Biochemist: The target is a DUF559 domain-containing protein from Cytophagales, possibly shown here as one domain of the whole protein. The binder is an 87-residue minibinder.
Target sequence: MPHQEYAKRMELQSTEESMRLYFALKERGVPAKLEQFDGYKHIDISVPEAKVNIEVDGIHHNRDAKQALSDLKRTYYSFLRGYLTIRIPNSLVRNDKLLDETADYLVDMLNVNRSNNFSKRRN
Starting binder sequence: QSESEKEDEYFISTLLLFMRFLNKSKSGGSSSSSWSSSSFKEFNEEEGEMLLYSLDKMIARGEERGNENQVSLAKELKSRLEELISQ

The two are predicted to dock like this:
């Protein structure tokens, strides 16, 4: 199977999960944005107001060491820009009750990180 | 419960979630929030395209699985999303 077709399949498997989490956050009033990275249709969630990126990882995440290194590099460069990256396995998003609990925890984490960024600015 | 039944439940749950969100956007609904942004129901062009892309892929998979009622619901949702984006 061509590399491009495999990457496309992995991207497609995580798109719905990313959408589910995106909507759950938007329903809670979070100003979440859908983001595309590195030229693939890989949909991630960013919350610039809190400087947090949220990535929903599919069941096949980490099967390819080259992809895993690429993921680390993305996290590293986001970190240099002041962003915290939170990775959520899709199993927490595919179940409605777990999605609600996950979104609630994420809202708390987003609030804390937003507050920390404000405090650093007053330094 | 079979794997096929679990996948069907996931499909319906996902569409109902999308529909609930879009209905709030269409009706002008809002949620109370401690966040400074108040424009959560607005889609930029890129976000709308990604949402349509996700729905297209769900429809294709539903057709392959023979989930006719679920596909019909997903197509209705897609039409509502297209209308919302064009505003």
What does the site look like?

Structural biologist: It is mixed. A target helix offers greasy Met19 and Phe23 among charged Glu16, Glu17, Arg20, Lys26 and Glu27. Beside it lie strand residues Leu34 to Gln36, a pocket lined by Val30, Pro31, Val47 and Leu110, and another charged spot at Arg94 and Asp96. The binder meets this with two helices and the loop between them. Nothing here has been measured at the bench: structures and outcomes alike are computed.

Biochemist: Start with helix 1. Would the T14Q candidate be preferred over the baseline for engaging the target?

Structural biologist: No, the baseline is predicted to bind far better, so it stays. Its Thr14 hydrogen-bonds to target Arg20 and packs against it. With Gln14 the model settles on no reliable placement, so the new contacts can't be read. Perhaps the longer side chain doesn't fit where compact Thr does.

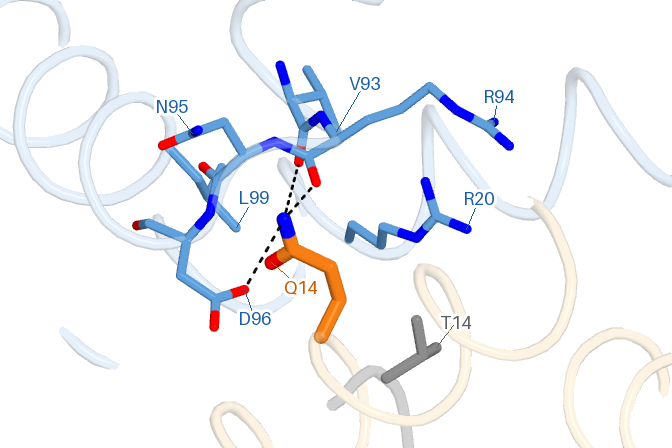
Close-up of T14Q, with the old side chain gray, the new one orange and the target's Arg20, Val93, Arg94, Asn95, Asp96 and Leu99 blue. Dashes in these pictures mark polar contacts in a single prediction; a bond that most other predictions lack is treated as absent in the text.

Biochemist: Does L17M, also in helix 1, tend to improve or spoil binding to the target?

Structural biologist: It is predicted to improve it, and the candidate becomes the baseline. Leu17 packs on target Arg20 and Phe23; Met17 keeps both and adds Leu99. The likely reason is reach, since Met is longer and more flexible. A contact between the binder's Tyr53 and target Lys41 is lost along the way.

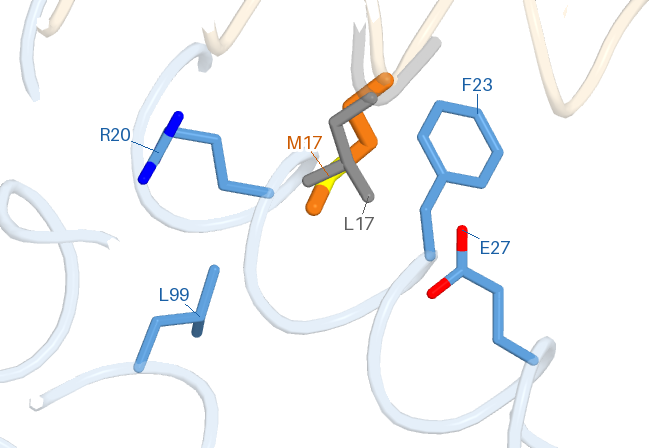
Close-up of L17M with the target's Arg20, Phe23, Glu27 and Leu99.

Biochemist: Tell me whether Y10E, near the start of helix 1, affects how the binder binds the target.

Structural biologist: It seems to: predicted binding weakens greatly, and the baseline is kept. Tyr10 packs on target Arg20 and Arg94. Glu10 could in principle attract those arginines, but the model finds no dependable pose for it. My inference is that its charge doesn't replace the lost aromatic surface.

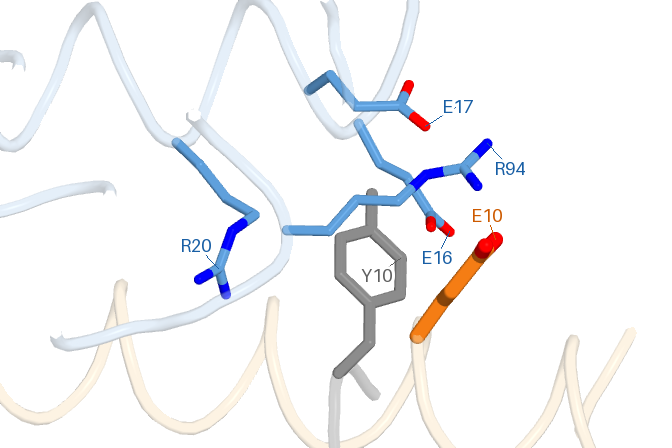
Close-up of Y10E with the target's Glu16, Glu17, Arg20 and Arg94.

Biochemist: Is the binder a worse one after F18I, next to Met17, than the baseline is?

Structural biologist: Yes, it is expected to bind far worse, and the baseline doesn't change. Phe18 sits against target Met19 and Phe23. Ile18 is greasy too, but it is smaller and has no ring, and the predicted complex loses its certainty. Poor filling of that greasy patch is a possible cause.

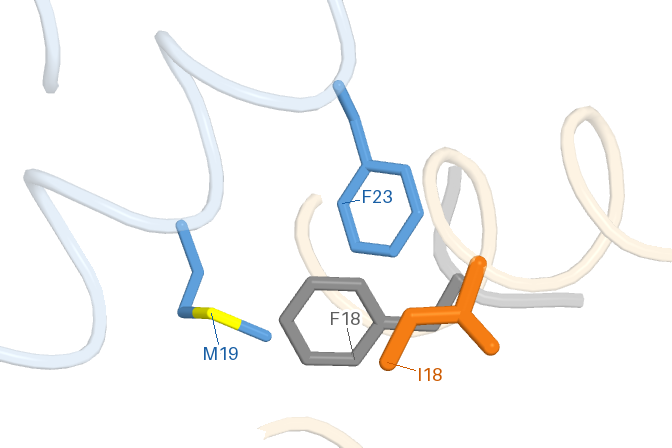
Close-up of F18I with the target's Met19 and Phe23.

Biochemist: Now the loop. Would the F43L candidate be preferred over the baseline?

Structural biologist: No, the baseline is modelled as much the better binder and remains in place. Phe43 makes no lasting contact with the target, and Leu43 gives no trustworthy pose. The contacts therefore don't explain the size of this loss.

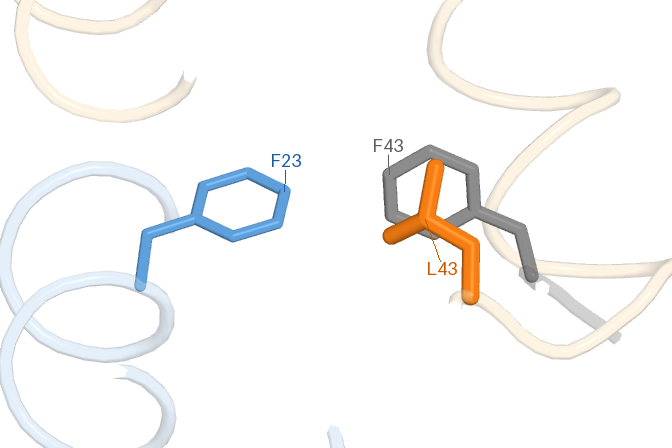
Close-up of F43L with the target's Phe23.

Biochemist: And F43M at the same position: does it tend to improve or spoil binding?

Structural biologist: It is predicted to spoil it, again by a large margin, so Phe43 stays. Met is a long, flexible greasy residue, yet the model can't place this candidate reliably either. As before, the contacts offer no explanation.

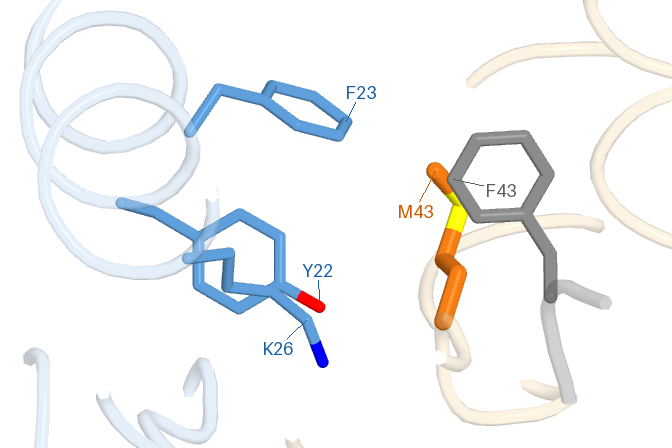
Close-up of F43M with the target's Tyr22, Phe23 and Lys26.

Biochemist: Tell me whether R20E, further along helix 1, affects binding.

Structural biologist: It seems to: computed binding drops sharply, and the change is not kept. The binder's Arg20 forms a salt bridge with target Glu27. Glu20 reverses the charge and holds no steady contact, probably because two acids repel. The whole pose shifts, losing the Glu7 salt bridge to target Arg94 and the Thr14 hydrogen bond to target Arg20, while the binder's Phe11 picks up target Met19 and Phe23.

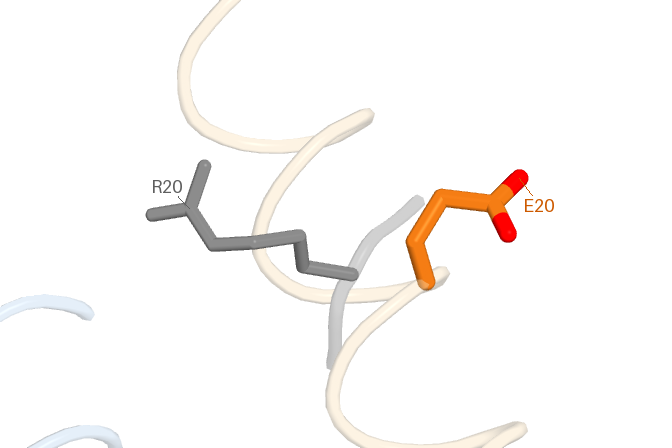
Close-up of R20E, the old binder laid onto the new pose, with no target residue close enough to be drawn.

Biochemist: In helix 2, is the binder a worse one after E64Q than the baseline is?

Structural biologist: Yes, much worse by prediction, and the baseline holds. Glu64 makes a salt bridge with target Arg9. Gln64 is similar in size but neutral, so it can't make that bridge, which may be what matters. The model has no firm pose for the candidate.

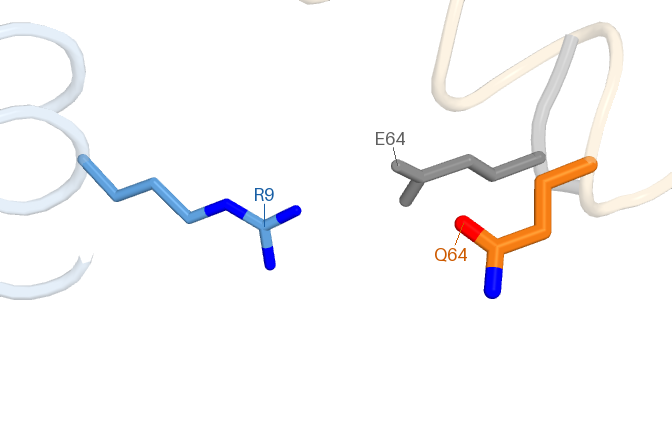
Close-up of E64Q, the variant laid onto the earlier design's pose, with the target's Arg9.

Biochemist: Would the E46N candidate, near the start of helix 2, be preferred over the baseline?

Structural biologist: No, the baseline is the better predicted binder and carries on. Glu46 has only marginal contact with target Leu34 and Gln36. Asn46 actually gains a hydrogen bond to the backbone of Leu34, but the pose shifts and helix 1 loses Tyr10 packing on Arg94 and the Ser13 bond to Asp96. Those losses may outweigh the local gain.

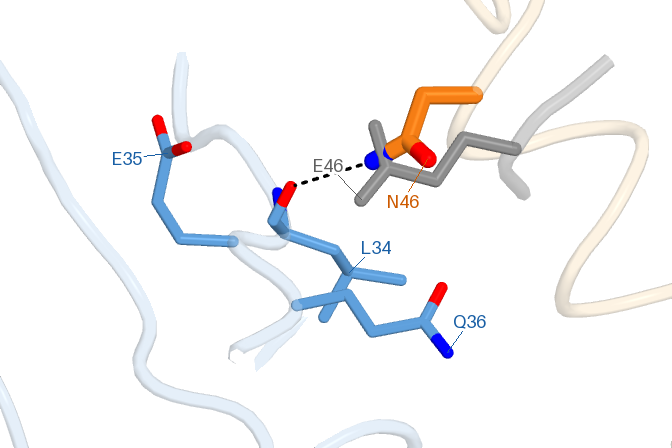
Close-up of E46N with the target's Leu34, Glu35 and Gln36.

Biochemist: Does E46M, at that same position, tend to improve or spoil binding?

Structural biologist: It is expected to spoil it, and the baseline is unchanged. Met46 packs on target Leu34, Glu35 and Gln36, more than Glu46 manages. Yet the pose moves again, and helix 1 gives up Ser13's bond to Asp96, Thr14's bond to Arg20 and Met17's packing on Arg20. Local contact seems to be bought at helix 1's expense.

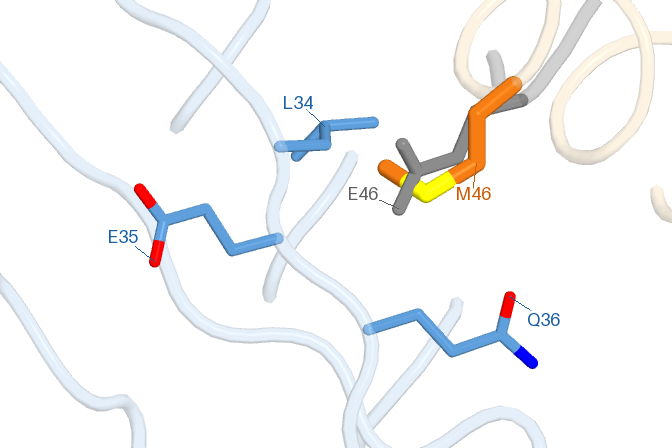
Close-up of E46M with the target's Leu34, Glu35 and Gln36.

Biochemist: Tell me whether M50D, one turn further along helix 2, affects binding.

Structural biologist: It seems to: predicted binding weakens greatly, so Met50 is retained. Met50 packs on target Leu34 and Gln36. Asp50 is short and charged, a poor substitute beside Leu34, I'd infer, and the model gives it no secure pose.

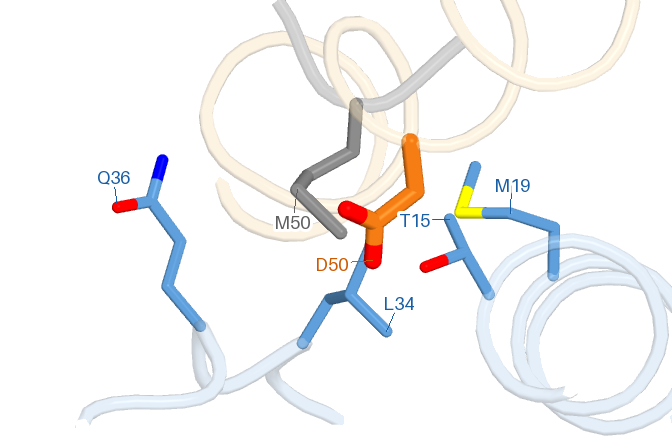
Close-up of M50D, the variant laid onto the earlier design's pose, with the target's Thr15, Met19, Leu34 and Gln36.

Biochemist: Back to position 18. Is the binder a worse one after F18L than the baseline is?

Structural biologist: No, it is predicted to bind far better, and it becomes the new baseline, with Met17 still in place. Leu18 keeps target Phe23 but drops Met19. Elsewhere, the binder's Phe21 reaches Tyr22, Ser33 bonds to the backbone of Gly29, and Ser34's backbone bonds to Arg114. Leu and Ile are equal in size, so the position of the branch may be what separates this candidate from F18I.

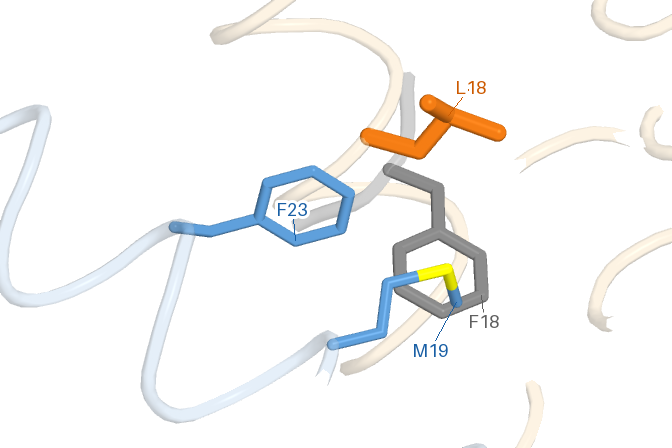
Close-up of F18L with the target's Met19 and Phe23.

Biochemist: Would the S39A candidate, in the loop, be preferred over the baseline?

Structural biologist: No, the baseline is modelled as far better and stays. Ser39 has no steady target contact, and Ala39 only grazes Lys26. The visible damage is remote: the salt bridges from the binder's Glu7 to Arg94 and Arg61 to Glu16 both go. Why so small a change would do this, the contacts don't show.

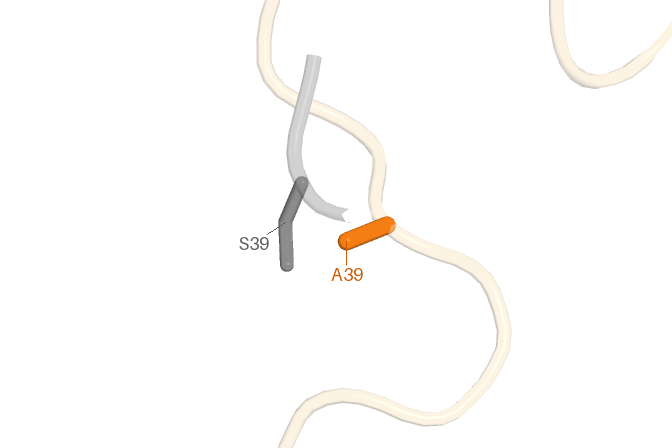
Close-up of S39A, the old binder laid onto the new pose, with no target residue close enough to be drawn.

Biochemist: Does S33R, earlier in that loop, tend to improve or spoil binding?

Structural biologist: It is predicted to spoil it badly, and Ser33 remains. Ser33 hydrogen-bonds to the backbone of target Gly29. Arg33 turns instead to acids, packing on Asp104 and forming a salt bridge with Asp108. Even so, the neighboring Ser34 loses its bond to Arg114 and Trp35 its packing on Val47. The larger residue probably disturbs the loop.

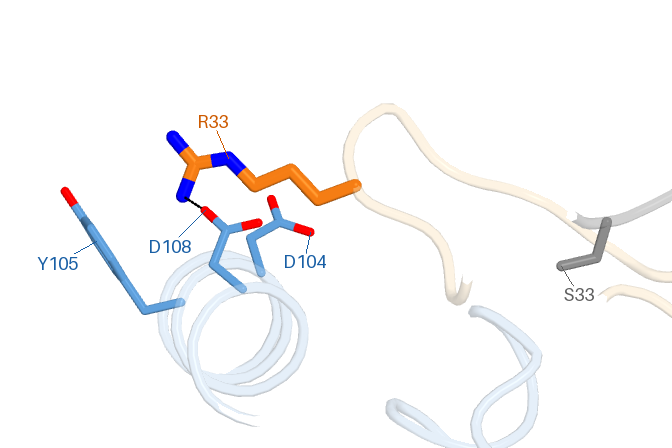
Close-up of S33R, the old binder laid onto the new pose, with the target's Asp104, Tyr105 and Asp108.

Biochemist: Tell me whether T14V affects binding.

Structural biologist: It seems to: computed binding falls steeply, and the baseline goes on as it was. Thr14 both bonds to and packs on target Arg20. Val14 has nearly the same shape but no hydroxyl, so the missing hydrogen bond is the likely fault. The predicted pose is not reliable.

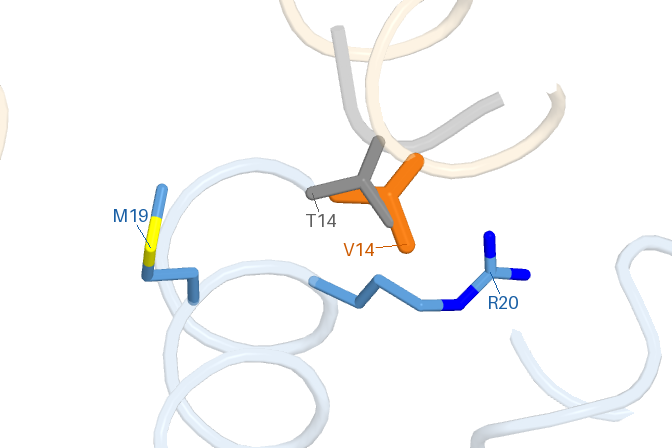
Close-up of T14V with the target's Met19 and Arg20.

Biochemist: Is the binder a worse one after Y10F than the baseline is?

Structural biologist: Yes, far worse by prediction, so Tyr10 stays. In this baseline Tyr10 packs on target Glu16, Arg20 and Arg94 and hydrogen-bonds to Glu17. Phe10 keeps the packing but, without a hydroxyl, loses the bond, which plausibly matters. The pose also shifts, and Ser33's bond to Gly29 disappears.

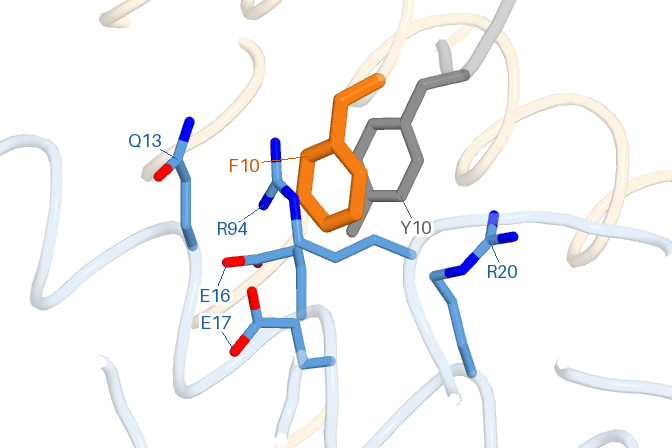
Close-up of Y10F with the target's Gln13, Glu16, Glu17, Arg20 and Arg94.

Biochemist: Would the L51I candidate, in helix 2, be preferred over the baseline?

Structural biologist: No, the baseline is expected to bind better and is kept. Leu51 packs on target Met19, Phe23 and Leu34, whereas Ile51 holds only Met19. Both are greasy and equal in size, so the different branching probably costs the other two contacts.

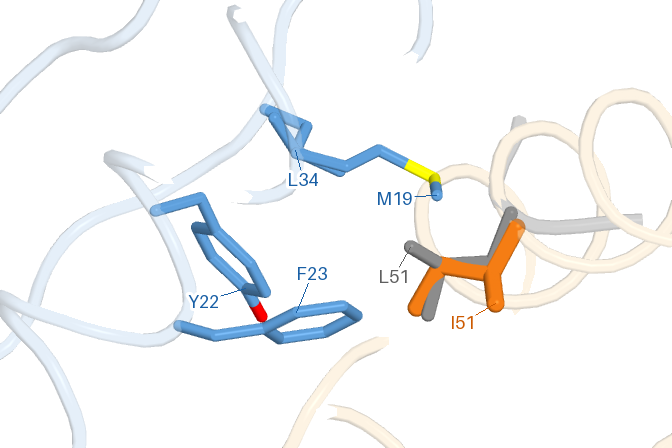
Close-up of L51I with the target's Met19, Tyr22, Phe23 and Leu34.

Biochemist: Does M17L, which puts Leu back beside Leu18, tend to improve or spoil binding?

Structural biologist: It is predicted to spoil it by a wide margin, and Met17 stays. Met17 touches target Arg20, Phe23, Ala24 and Leu99; Leu17 keeps only the first two. The shorter side chain probably can't reach the rest. The binder's Arg61 also loses its salt bridge with Glu16.

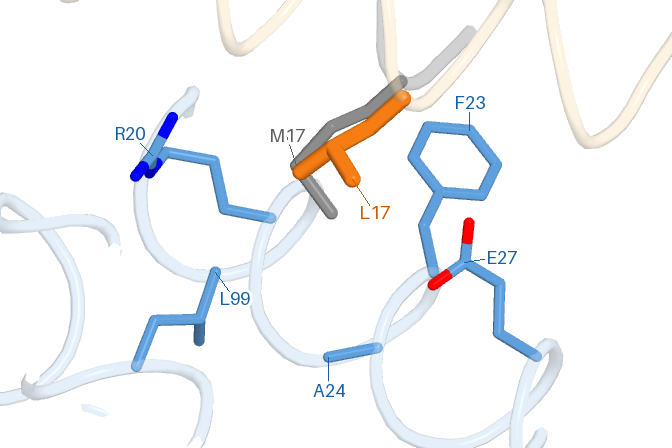
Close-up of M17L with the target's Arg20, Phe23, Ala24, Glu27 and Leu99.

Biochemist: Tell me whether F43Y, in the loop, affects binding.

Structural biologist: It seems to: predicted binding is far weaker, and the baseline stands. Phe43 has only a faint contact with target Tyr22. Tyr43 keeps the ring and adds a hydroxyl, but yields no convincing pose. The contacts don't say why.

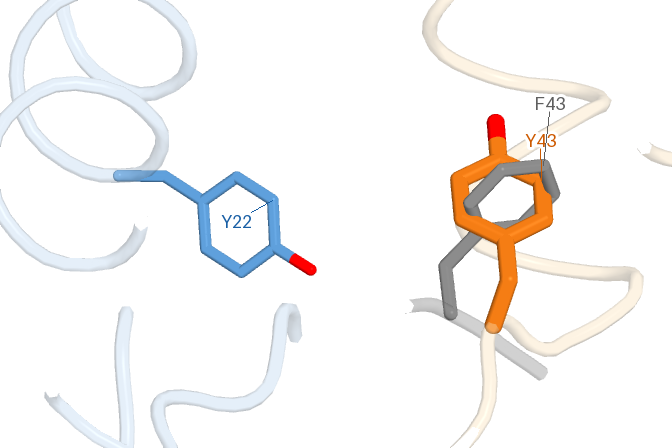
Close-up of F43Y with the target's Tyr22.

Biochemist: Which design is the best overall?

Structural biologist: The one carrying L17M/F18L, predicted to bind far better than the starting design.
Final binder sequence: QSESEKEDEYFISTLLMLMRFLNKSKSGGSSSSSWSSSSFKEFNEEEGEMLLYSLDKMIARGEERGNENQVSLAKELKSRLEELISQ

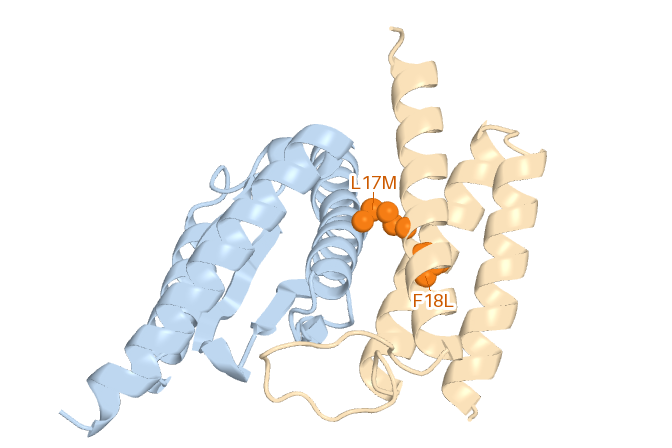
The whole final complex, target pale blue and binder pale orange, with the side chains that differ from the start as orange spheres.

Biochemist: So what does this target want from a binder?

Structural biologist: The predictions favor a helix 1 that matches the target's mix of grease and charge. Position 17 favors Met, long enough to reach Leu99, and position 18 favors Leu over both Phe and Ile against Phe23. Position 10 wants a ring with a hydroxyl, for the arginines and Glu17. Position 14 wants a small side chain that can hydrogen-bond to Arg20. The binder's Arg20 should stay positive to meet Glu27.

In helix 2, the predictions favor greasy Met50 and Leu51 against Leu34 and its neighbors, and an acid at 64 for Arg9. Position 46 is best left as Glu, since extra contact there comes with losses in helix 1. In the loop, Ser33 suits Gly29, while Ser39 and Phe43 are best kept for reasons the contacts leave open. Trp35 fills the pocket around Pro31 and Leu110, but no change tests it.

What to avoid is reversed or missing charge at the salt bridges, an acid against the greasy strand, and the assumption that similar greasy residues are interchangeable. A new local contact is no guarantee either: Asn46, Met46 and Arg33 each gain one, and each is predicted to bind worse.